# Mutations in a minibinder against a HIT domain-containing protein

The target was a HIT domain-containing protein.

Target sequence: MSIVCELCDASAGDILVSTDQLRVILVDDVNYPGFCRVIWNAHVKEMTDLSEADRNTFTQAVWKVEAAIRAVMQPHKMNVASLGNMVPHLHWHLIPRYTDDAHFPNPIWAAVRSDAPDQSALDVRRNLLPQLRQTIMSNFAS

Starting minibinder sequence: MSKEEEAEEAILAGAEEFTPEELEFILRVVRTSPEAREIILDAEEKLGNPVGLAKSAYRLARKEHGDGISDEELVEALKRVFEYNERIMRFL

Here is the predicted structure of the unmutated complex.
Amino acid sequence: MSIVCELCDASAGDILVSTDQLRVILVDDVNYPGFCRVIWNAHVKEMTDLSEADRNTFTQAVWKVEAAIRAVMQPHKMNVASLGNMVPHLHWHLIPRYTDDAHFPNPIWAAVRSDAPDQSALDVRRNLLPQLRQTIMSNFAS
Amino acid sequence: MSKEEEAEEAILAGAEEFTPEELEFILRVVRTSPEAREIILDAEEKLGNPVGLAKSAYRLARKEHGDGISDEELVEALKRVFEYNERIMRFL
């Protein structure tokens, strides 16, 4: 019996890069412009269920996305995490964090801060997204 | 135990997370709004964090509406924060 999984649909989301094995999407999150996910196309639960070559392919994709976000958006810190409790299909989060973001220093699933952030900061970050898209696409083309 | 009492207990379990002003307002809305109670209890059941949800909703409503937020504005913020966090938790 097939299990219906939201991440098995390789055509869903705001896709920046699509390969035979994985895709990179831009997550639409009002608090975190530049939040991306790298998603393995096949329904695989754990990184160690992948062959060594496929693990390398996946993690190299993660680093390419991180490098692009750092180059374009200059966050204070990258949060990079796998997790996957609710949707056990390999996907890694890349979240640019700033000391003035909605939750810093807490995880993005915590209570929002009383003092963060103003709309001006978010607008600056959102305005970088066209350049981020191009940089991610360029990094994967090489 | 009534849904009012359950929702109040859920908020009070994290009372130290709130300023007195936040706590007083949130509890009043929980006491007077069945919709607020339902959202708080859903947050406990589905997200495991009714305190964090209530705190985020209050702060969102204050940011958007300034000091004198209405009960309805808090309820709307509760709905929006619940939907946002449910989506976050789904795809973590």

All structures and binding effects described here were predicted by computation, not measured.

## R59H, Y84K and N85I

In the starting binder, Arg59 hydrogen-bonded to the target's Val112 backbone and packed against Ser114. Binder Tyr84 hydrogen-bonded to target Asp29 and Asn31, while binder Asn85 only grazed target Trp109. With all three replaced, predicted binding was reduced, and the starting design remained the baseline. No reliable pose emerged. Disturbing two separate hydrogen-bonding sites may have been responsible, but the mutations could not be judged individually.

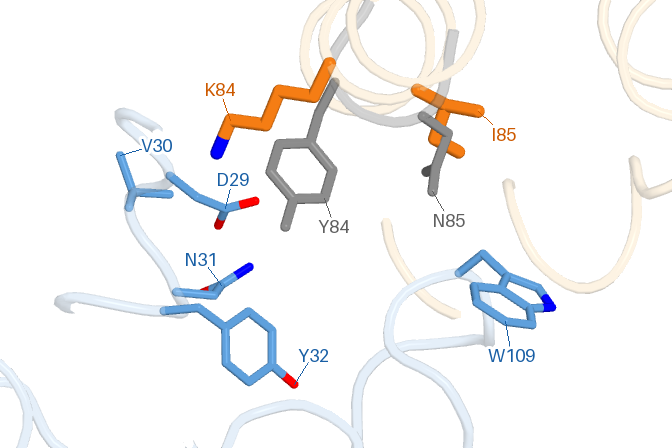
Y84K and N85I laid onto the earlier pose near target Asp29, Asn31 and Trp109, with old side chains gray, new ones orange and target residues blue. These views use one predicted model apiece and draw its polar contacts as dashes; the text follows the consensus of the predictions, so the two can differ.

## I88L and F91L

Both positions lay in the binder's fifth helix, where Ile88 packed against target Ile108 and Phe91 against target Glu6, Leu7 and Val87. The pair improved predicted binding and became the baseline. Leu88 reached Trp109 as well as Ile108. Leu91 preserved the phenylalanine's packing and its backbone hydrogen bond to target His91, although binder Arg90 no longer leaned on Val87. Leucine's shape may have fitted these largely nonpolar surfaces better, at either position or both.

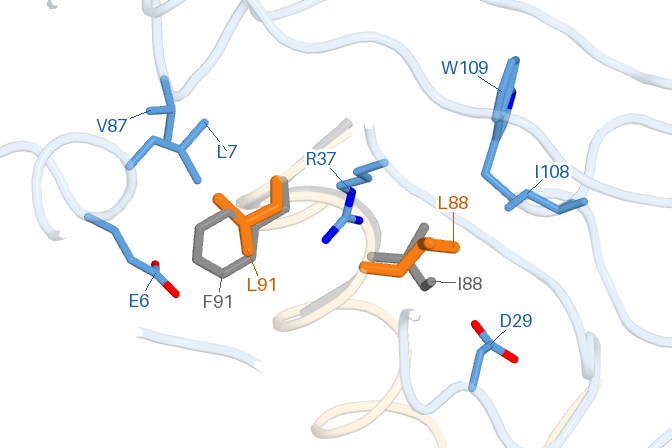
F91L and I88L beside target Glu6, Leu7, Val87, Ile108 and Trp109.

## K63Q

Lys63, in the binder's fourth helix, hydrogen-bonded to the backbone of target Pro117. Glutamine here reduced predicted binding and was not retained. It found no stable partner, and binder Ser56 lost its hold on target Val112, while binder Arg59 switched its hydrogen bond from the Val112 backbone to that of Arg113. In this background, the shorter side chain apparently let the helix shift along the target loop.

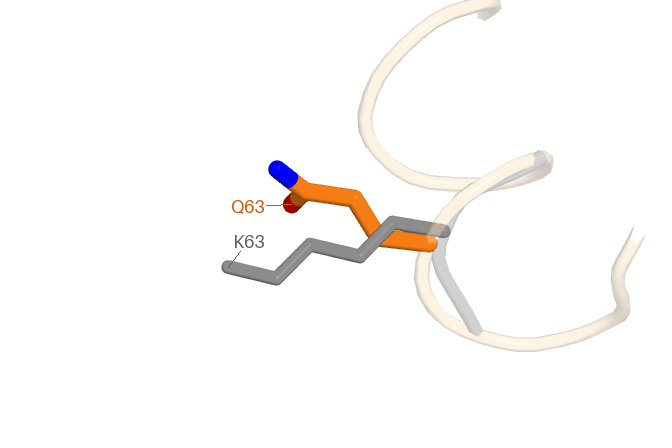
K63Q, with the old binder laid onto the new pose and no target residue near enough to be drawn.

## E35K, L88I and L91F

This variant reversed the charge at binder Glu35, which had no lasting target contact, and restored the original residues in place of Leu88 (against target Ile108 and Trp109) and Leu91 (against target Glu6, Leu7 and Val87). Predicted binding was greatly reduced, so the baseline stood. The complex could not be modelled confidently. Giving up the leucines probably contributed, but the starting design had docked without them, suggesting an additional, indirect cost from E35K.

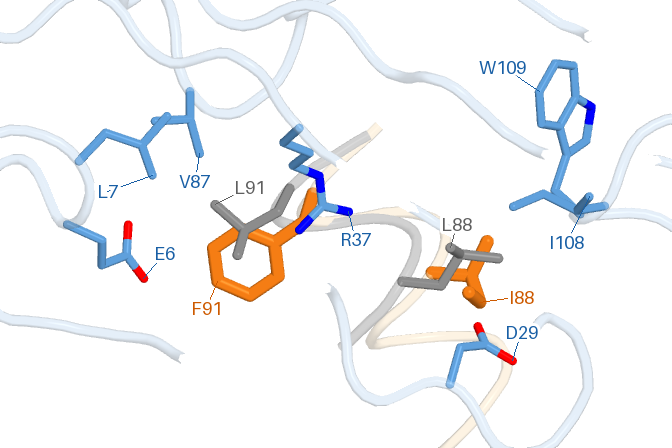
L91F and L88I near target Glu6, Leu7, Val87, Ile108 and Trp109.

## S56Q and L92F

Binder Ser56 packed against target Val112 and hydrogen-bonded to its backbone. Leu92, the binder's last residue, sat against target Leu83, His93 and Trp109. Enlarging both greatly reduced predicted binding, and the variant was discarded. It had no dependable pose. Crowding was plausible at either site, as was loss of the serine's hydrogen bond.

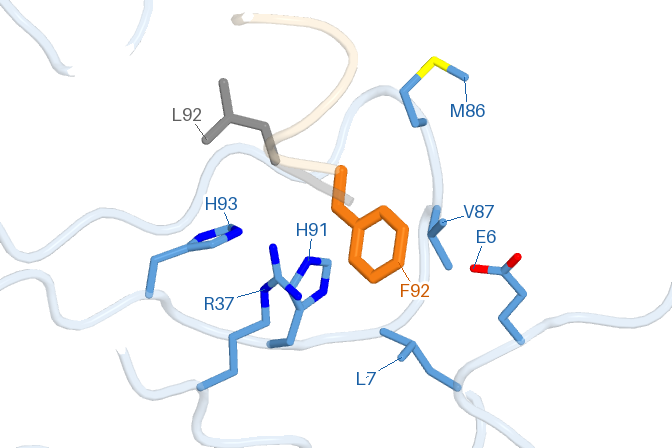
L92F with target Glu6, Leu7, Arg37, Val87, His91 and His93.

## R90I

Arg90, near the end of the binder's fifth helix, formed a salt bridge with target Glu6. Predicted binding was reduced with isoleucine, and arginine stayed. Ile90 merely brushed target Met86 and Val87, and binder Leu92 gained a backbone hydrogen bond to target His91. These contacts apparently did not make up for the lost charge pair.

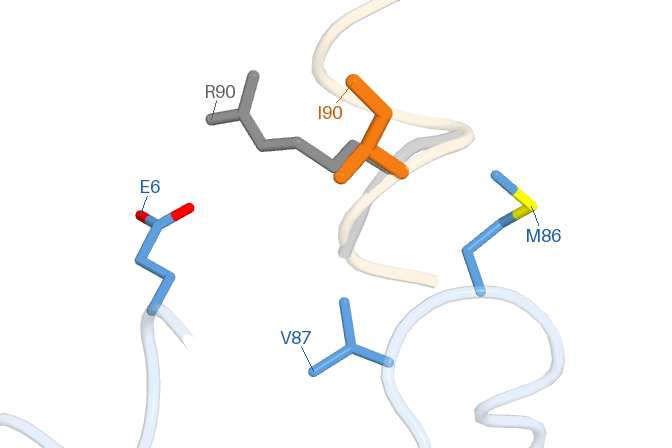
R90I beside target Glu6, Met86 and Val87.

## S56A

This mutation removed only the hydroxyl of binder Ser56, the fourth-helix residue that rested on target Val112 and hydrogen-bonded to its backbone. The result was a large reduction in predicted binding, and the baseline was kept. No trustworthy pose remained. Because alanine adds no bulk and suits helices well, the missing hydrogen bond was the likeliest cause.

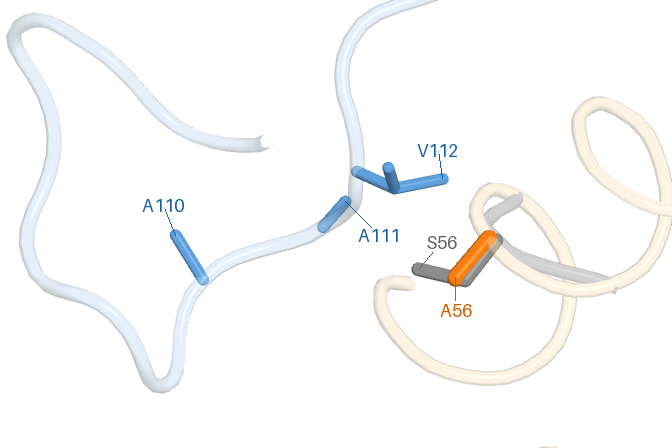
S56A laid onto the earlier pose, next to target Ala110, Ala111 and Val112.

## K55L

Lys55, also in the binder's fourth helix, packed against target Ala111. Leucine improved predicted binding and was carried into the baseline. It touched the same alanine, so the contacts alone did not explain the gain. A nonpolar side chain may simply have been a better neighbor for a methyl group than a flexible, charged one.

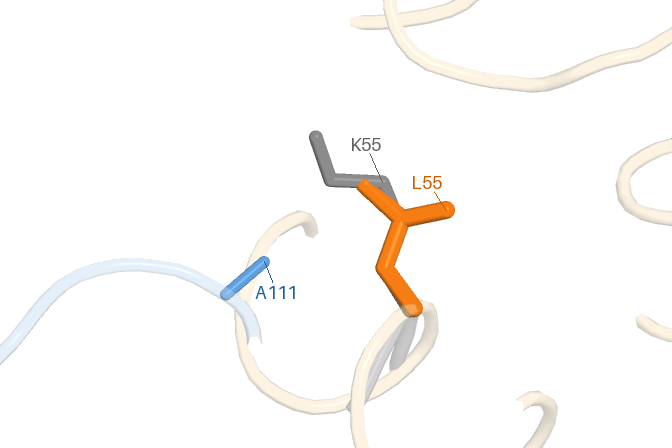
K55L beside target Ala111.

## Y84I and R90H

Binder Tyr84 hydrogen-bonded to target Asp29 and Asn31 and packed against Asp29 and Val30, while binder Arg90 paired with target Glu6. Replacing both left predicted binding greatly reduced, and neither mutation was adopted. The binder's placement became uncertain. Isoleucine has no side-chain hydrogen-bonding group, and histidine is shorter than arginine and mostly neutral, so both polar attachments were probably compromised.

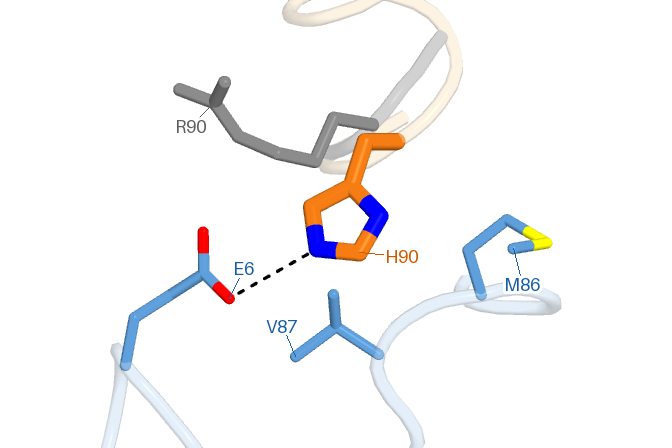
R90H near target Glu6, Met86 and Val87.

## R59Q and M89F

Binder Arg59 lay against target Val112 and Ser114 and hydrogen-bonded to the Val112 backbone; binder Met89 lightly touched target Met86 and Trp109. Predicted binding was much reduced in this variant, which was set aside. Gln59 kept only the Ser114 packing, and Phe89 just skimmed Met86. Binder Leu55, Leu60 and Lys63 also lost contacts with target Ala111, Val112 and Ala116, respectively. This pattern suggested that the fourth helix had loosened, although R59Q was not tested alone.

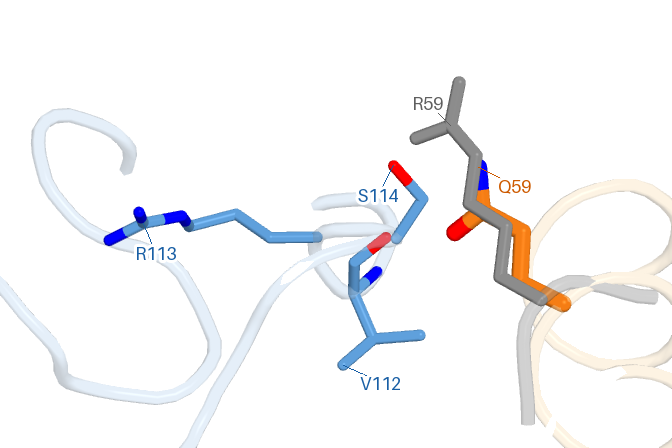
R59Q alongside target Val112, Arg113 and Ser114.

## L88K

Binder Leu88 packed against target Ile108 and Trp109. Introducing lysine reduced predicted binding, so leucine was retained. Lys88 still touched Ile108 and hydrogen-bonded to its backbone, but no longer reached Trp109. Binder Leu60 lost target Val112, and binder Leu92 lost its Leu83 packing and its backbone bond to His93. The new hydrogen bond seemed a poor exchange for hydrophobic coverage.

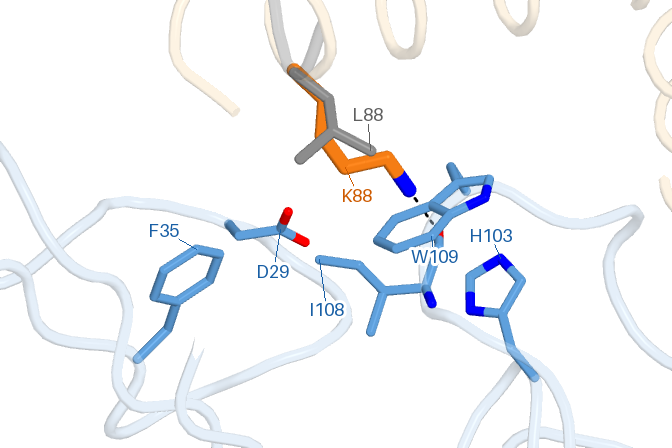
L88K among target Asp29, Phe35, His103, Ile108 and Trp109.

## L88Q and L91V

Glutamine replaced the binder leucine that covered target Ile108 and Trp109, and valine replaced the one against target Glu6, Leu7 and Val87. Together they greatly reduced predicted binding, and the baseline did not change. No convincing complex was obtained. Glutamine's polarity and valine's shorter reach and lower helix propensity could each have undermined the packing.

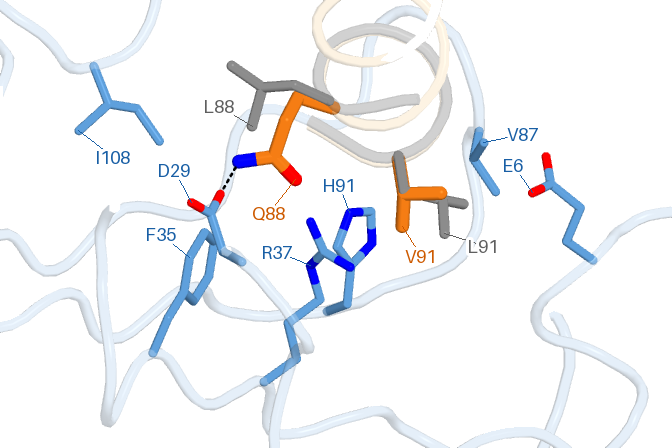
L91V and L88Q with target Glu6, Phe35, Val87, His91 and Ile108.

## Y84R, L91Y and L92F

In the baseline, binder Tyr84 hydrogen-bonded to target Asp29 and Asn31, and Leu91 packed against target Glu6, Leu7 and Val87. Binder Leu92 rested on target Leu83 and Trp109, with backbone bonds to Gly84 and His93. The triple mutation greatly reduced predicted binding and was dropped.

Many contacts nevertheless formed. Arg84 made a salt bridge with Asp29 but lost Asn31, Tyr91 traded Glu6 for target Arg37, and Phe92 spread onto target Phe35, His93 and Ile108. The contacts did not readily explain the outcome, though the larger rings may have strained the fit.

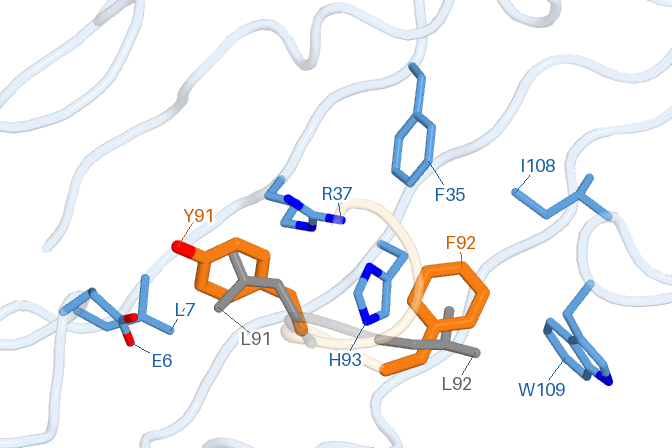
L92F and L91Y amid target Leu7, Phe35, Arg37, His93, Ile108 and Trp109.

## R87S, L91Y and L92N

Binder Arg87 only grazed target Asp28, whereas Leu91 packed against target Glu6, Leu7 and Val87, and Leu92 against target Leu83 and Trp109. A large reduction in predicted binding followed their replacement, leaving the baseline in place. The variant lacked a credible pose. Asparagine probably suited the hydrophobic surroundings of position 92 poorly, but the other mutations may have shared responsibility.

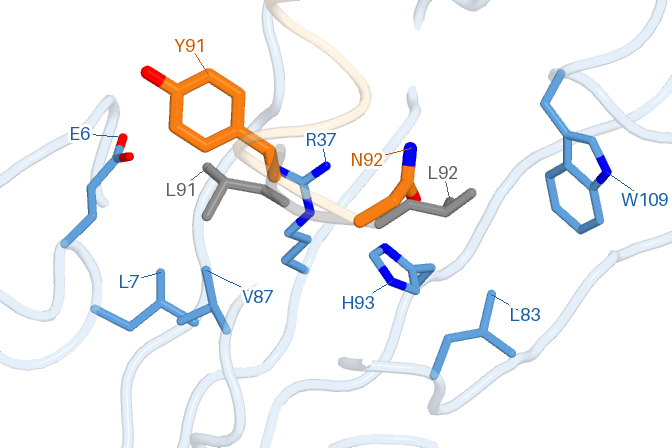
L91Y and L92N laid onto the earlier pose, near target Leu7, Leu83, Val87, His93 and Trp109.

## G52M, R59Y and L88W

Larger or aromatic side chains replaced binder Gly52, which skimmed target Ala111; Arg59, which engaged target Val112 and Ser114; and Leu88, which covered target Ile108 and Trp109. Predicted binding was greatly reduced, and none was kept. With no reliable pose, the cause was uncertain, though added bulk could have kept either helix from seating.

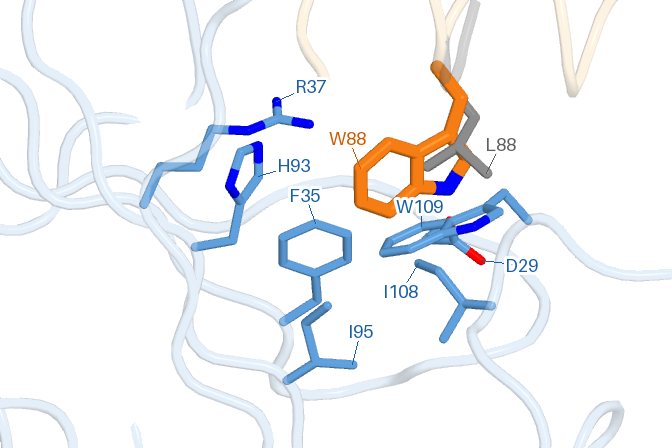
L88W surrounded by target Phe35, Arg37, His93, Ile108 and Trp109.

## N49K, K63Q and R87E

Asn49, in a binder loop, lightly touched target Trp109. Binder Lys63 hydrogen-bonded to the backbone of target Ala116 and Pro117, and binder Arg87 grazed target Asp28. This combination improved predicted binding and became the baseline.

Lys49 hydrogen-bonded to the Trp109 backbone. Gln63 bonded to the backbone of target Arg113, Ser114 and Asp115 and packed against Ala116, while Glu87 had no persistent contact. Binder Arg59 gained a hydrogen bond to Ser114, and Leu91 a backbone bond to target His93. Glutamine's amide can both donate and accept hydrogen bonds, which suits exposed backbone. Since K63Q alone had reduced predicted binding, its fit here probably depended on the accompanying mutations or the earlier K55L.

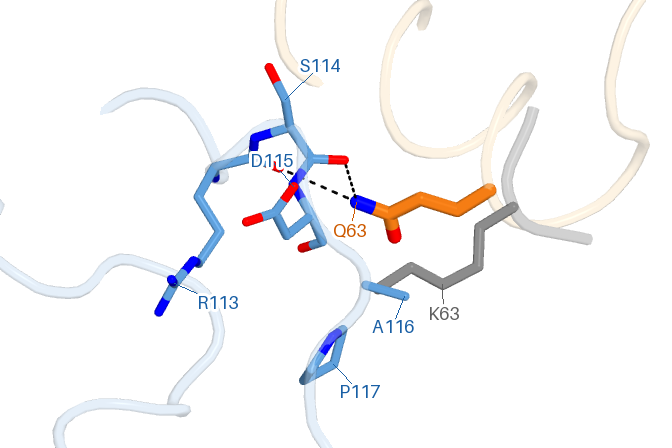
K63Q beside target Arg113, Ser114, Asp115, Ala116 and Pro117.

## R59N, L91E and L92M

Binder Arg59 hydrogen-bonded to target Val112 and Ser114, Leu91 packed against target Glu6, Leu7, Arg37 and Val87, and Leu92 against target Leu83 and Trp109. These substitutions greatly reduced predicted binding and were rejected. Asn59 kept the Val112 backbone bond but not the Ser114 bond, and binder Gln63 also lost its bond to Ser114. Glu91 formed a salt bridge with Arg37 but gave up the leucine's packing, and Met92 lost Leu83. The new charge pair apparently could not offset these combined losses.

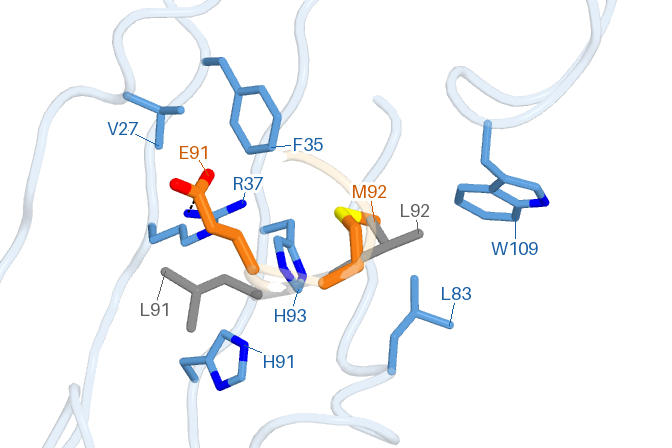
L92M and L91E near target Phe35, Arg37, Leu83, His91, His93 and Trp109.

## Final design

The best design carried N49K, K55L, K63Q, R87E, I88L and F91L. Its predicted binding was greatly improved over the start, and its interface was modelled with confidence.

Final sequence: MSKEEEAEEAILAGAEEFTPEELEFILRVVRTSPEAREIILDAEEKLGKPVGLALSAYRLARQEHGDGISDEELVEALKRVFEYNEELMRLL

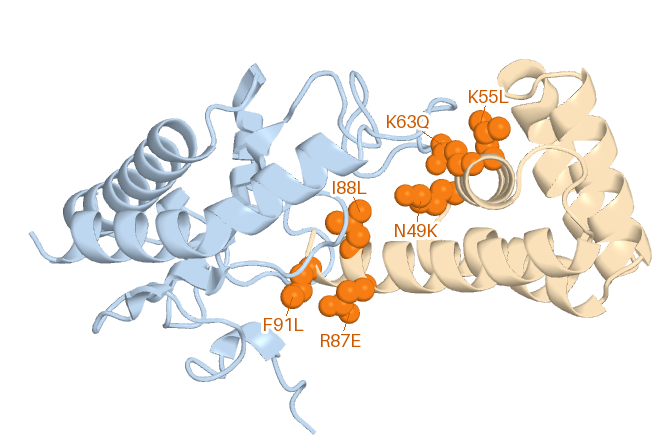
The final complex, with the target pale blue, the binder pale orange and side chains that differ from the start as orange spheres.

## What the predictions favored

Along the target loop from Trp109 to Pro117, the predictions favored hydrogen bonds to exposed backbone. The clearest case was binder Ser56, whose small hydroxyl-bearing side chain engaged Val112. Arg59 bonded to Val112 and Ser114, and nonpolar Leu55 and Leu60 packed against Ala111 and Val112. Lys49 and Gln63 added backbone bonds, but were favored only as part of a combination.

At the binder's C-terminal end, the predictions favored leucines: Leu88 against target Ile108 and Trp109, Leu91 against Leu7 and Val87, and Leu92 against Leu83 and Trp109. The backbone of this end bonded to target Gly84, His91 and His93. Nearby, positively charged binder Arg90 paired with target Glu6, and the hydroxyl-bearing ring of Tyr84 engaged Asp29 and Asn31.

The predictions argued against removing the Ser56 hydroxyl or the Arg90 charge, and against lysine at position 88. Replacements for Arg59 or Tyr84, and aromatic or polar substitutes for the C-terminal leucines, were also disfavored, although most of that evidence came from combined mutations. A new salt bridge or hydrogen bond did not improve predicted binding in variants that lost established packing.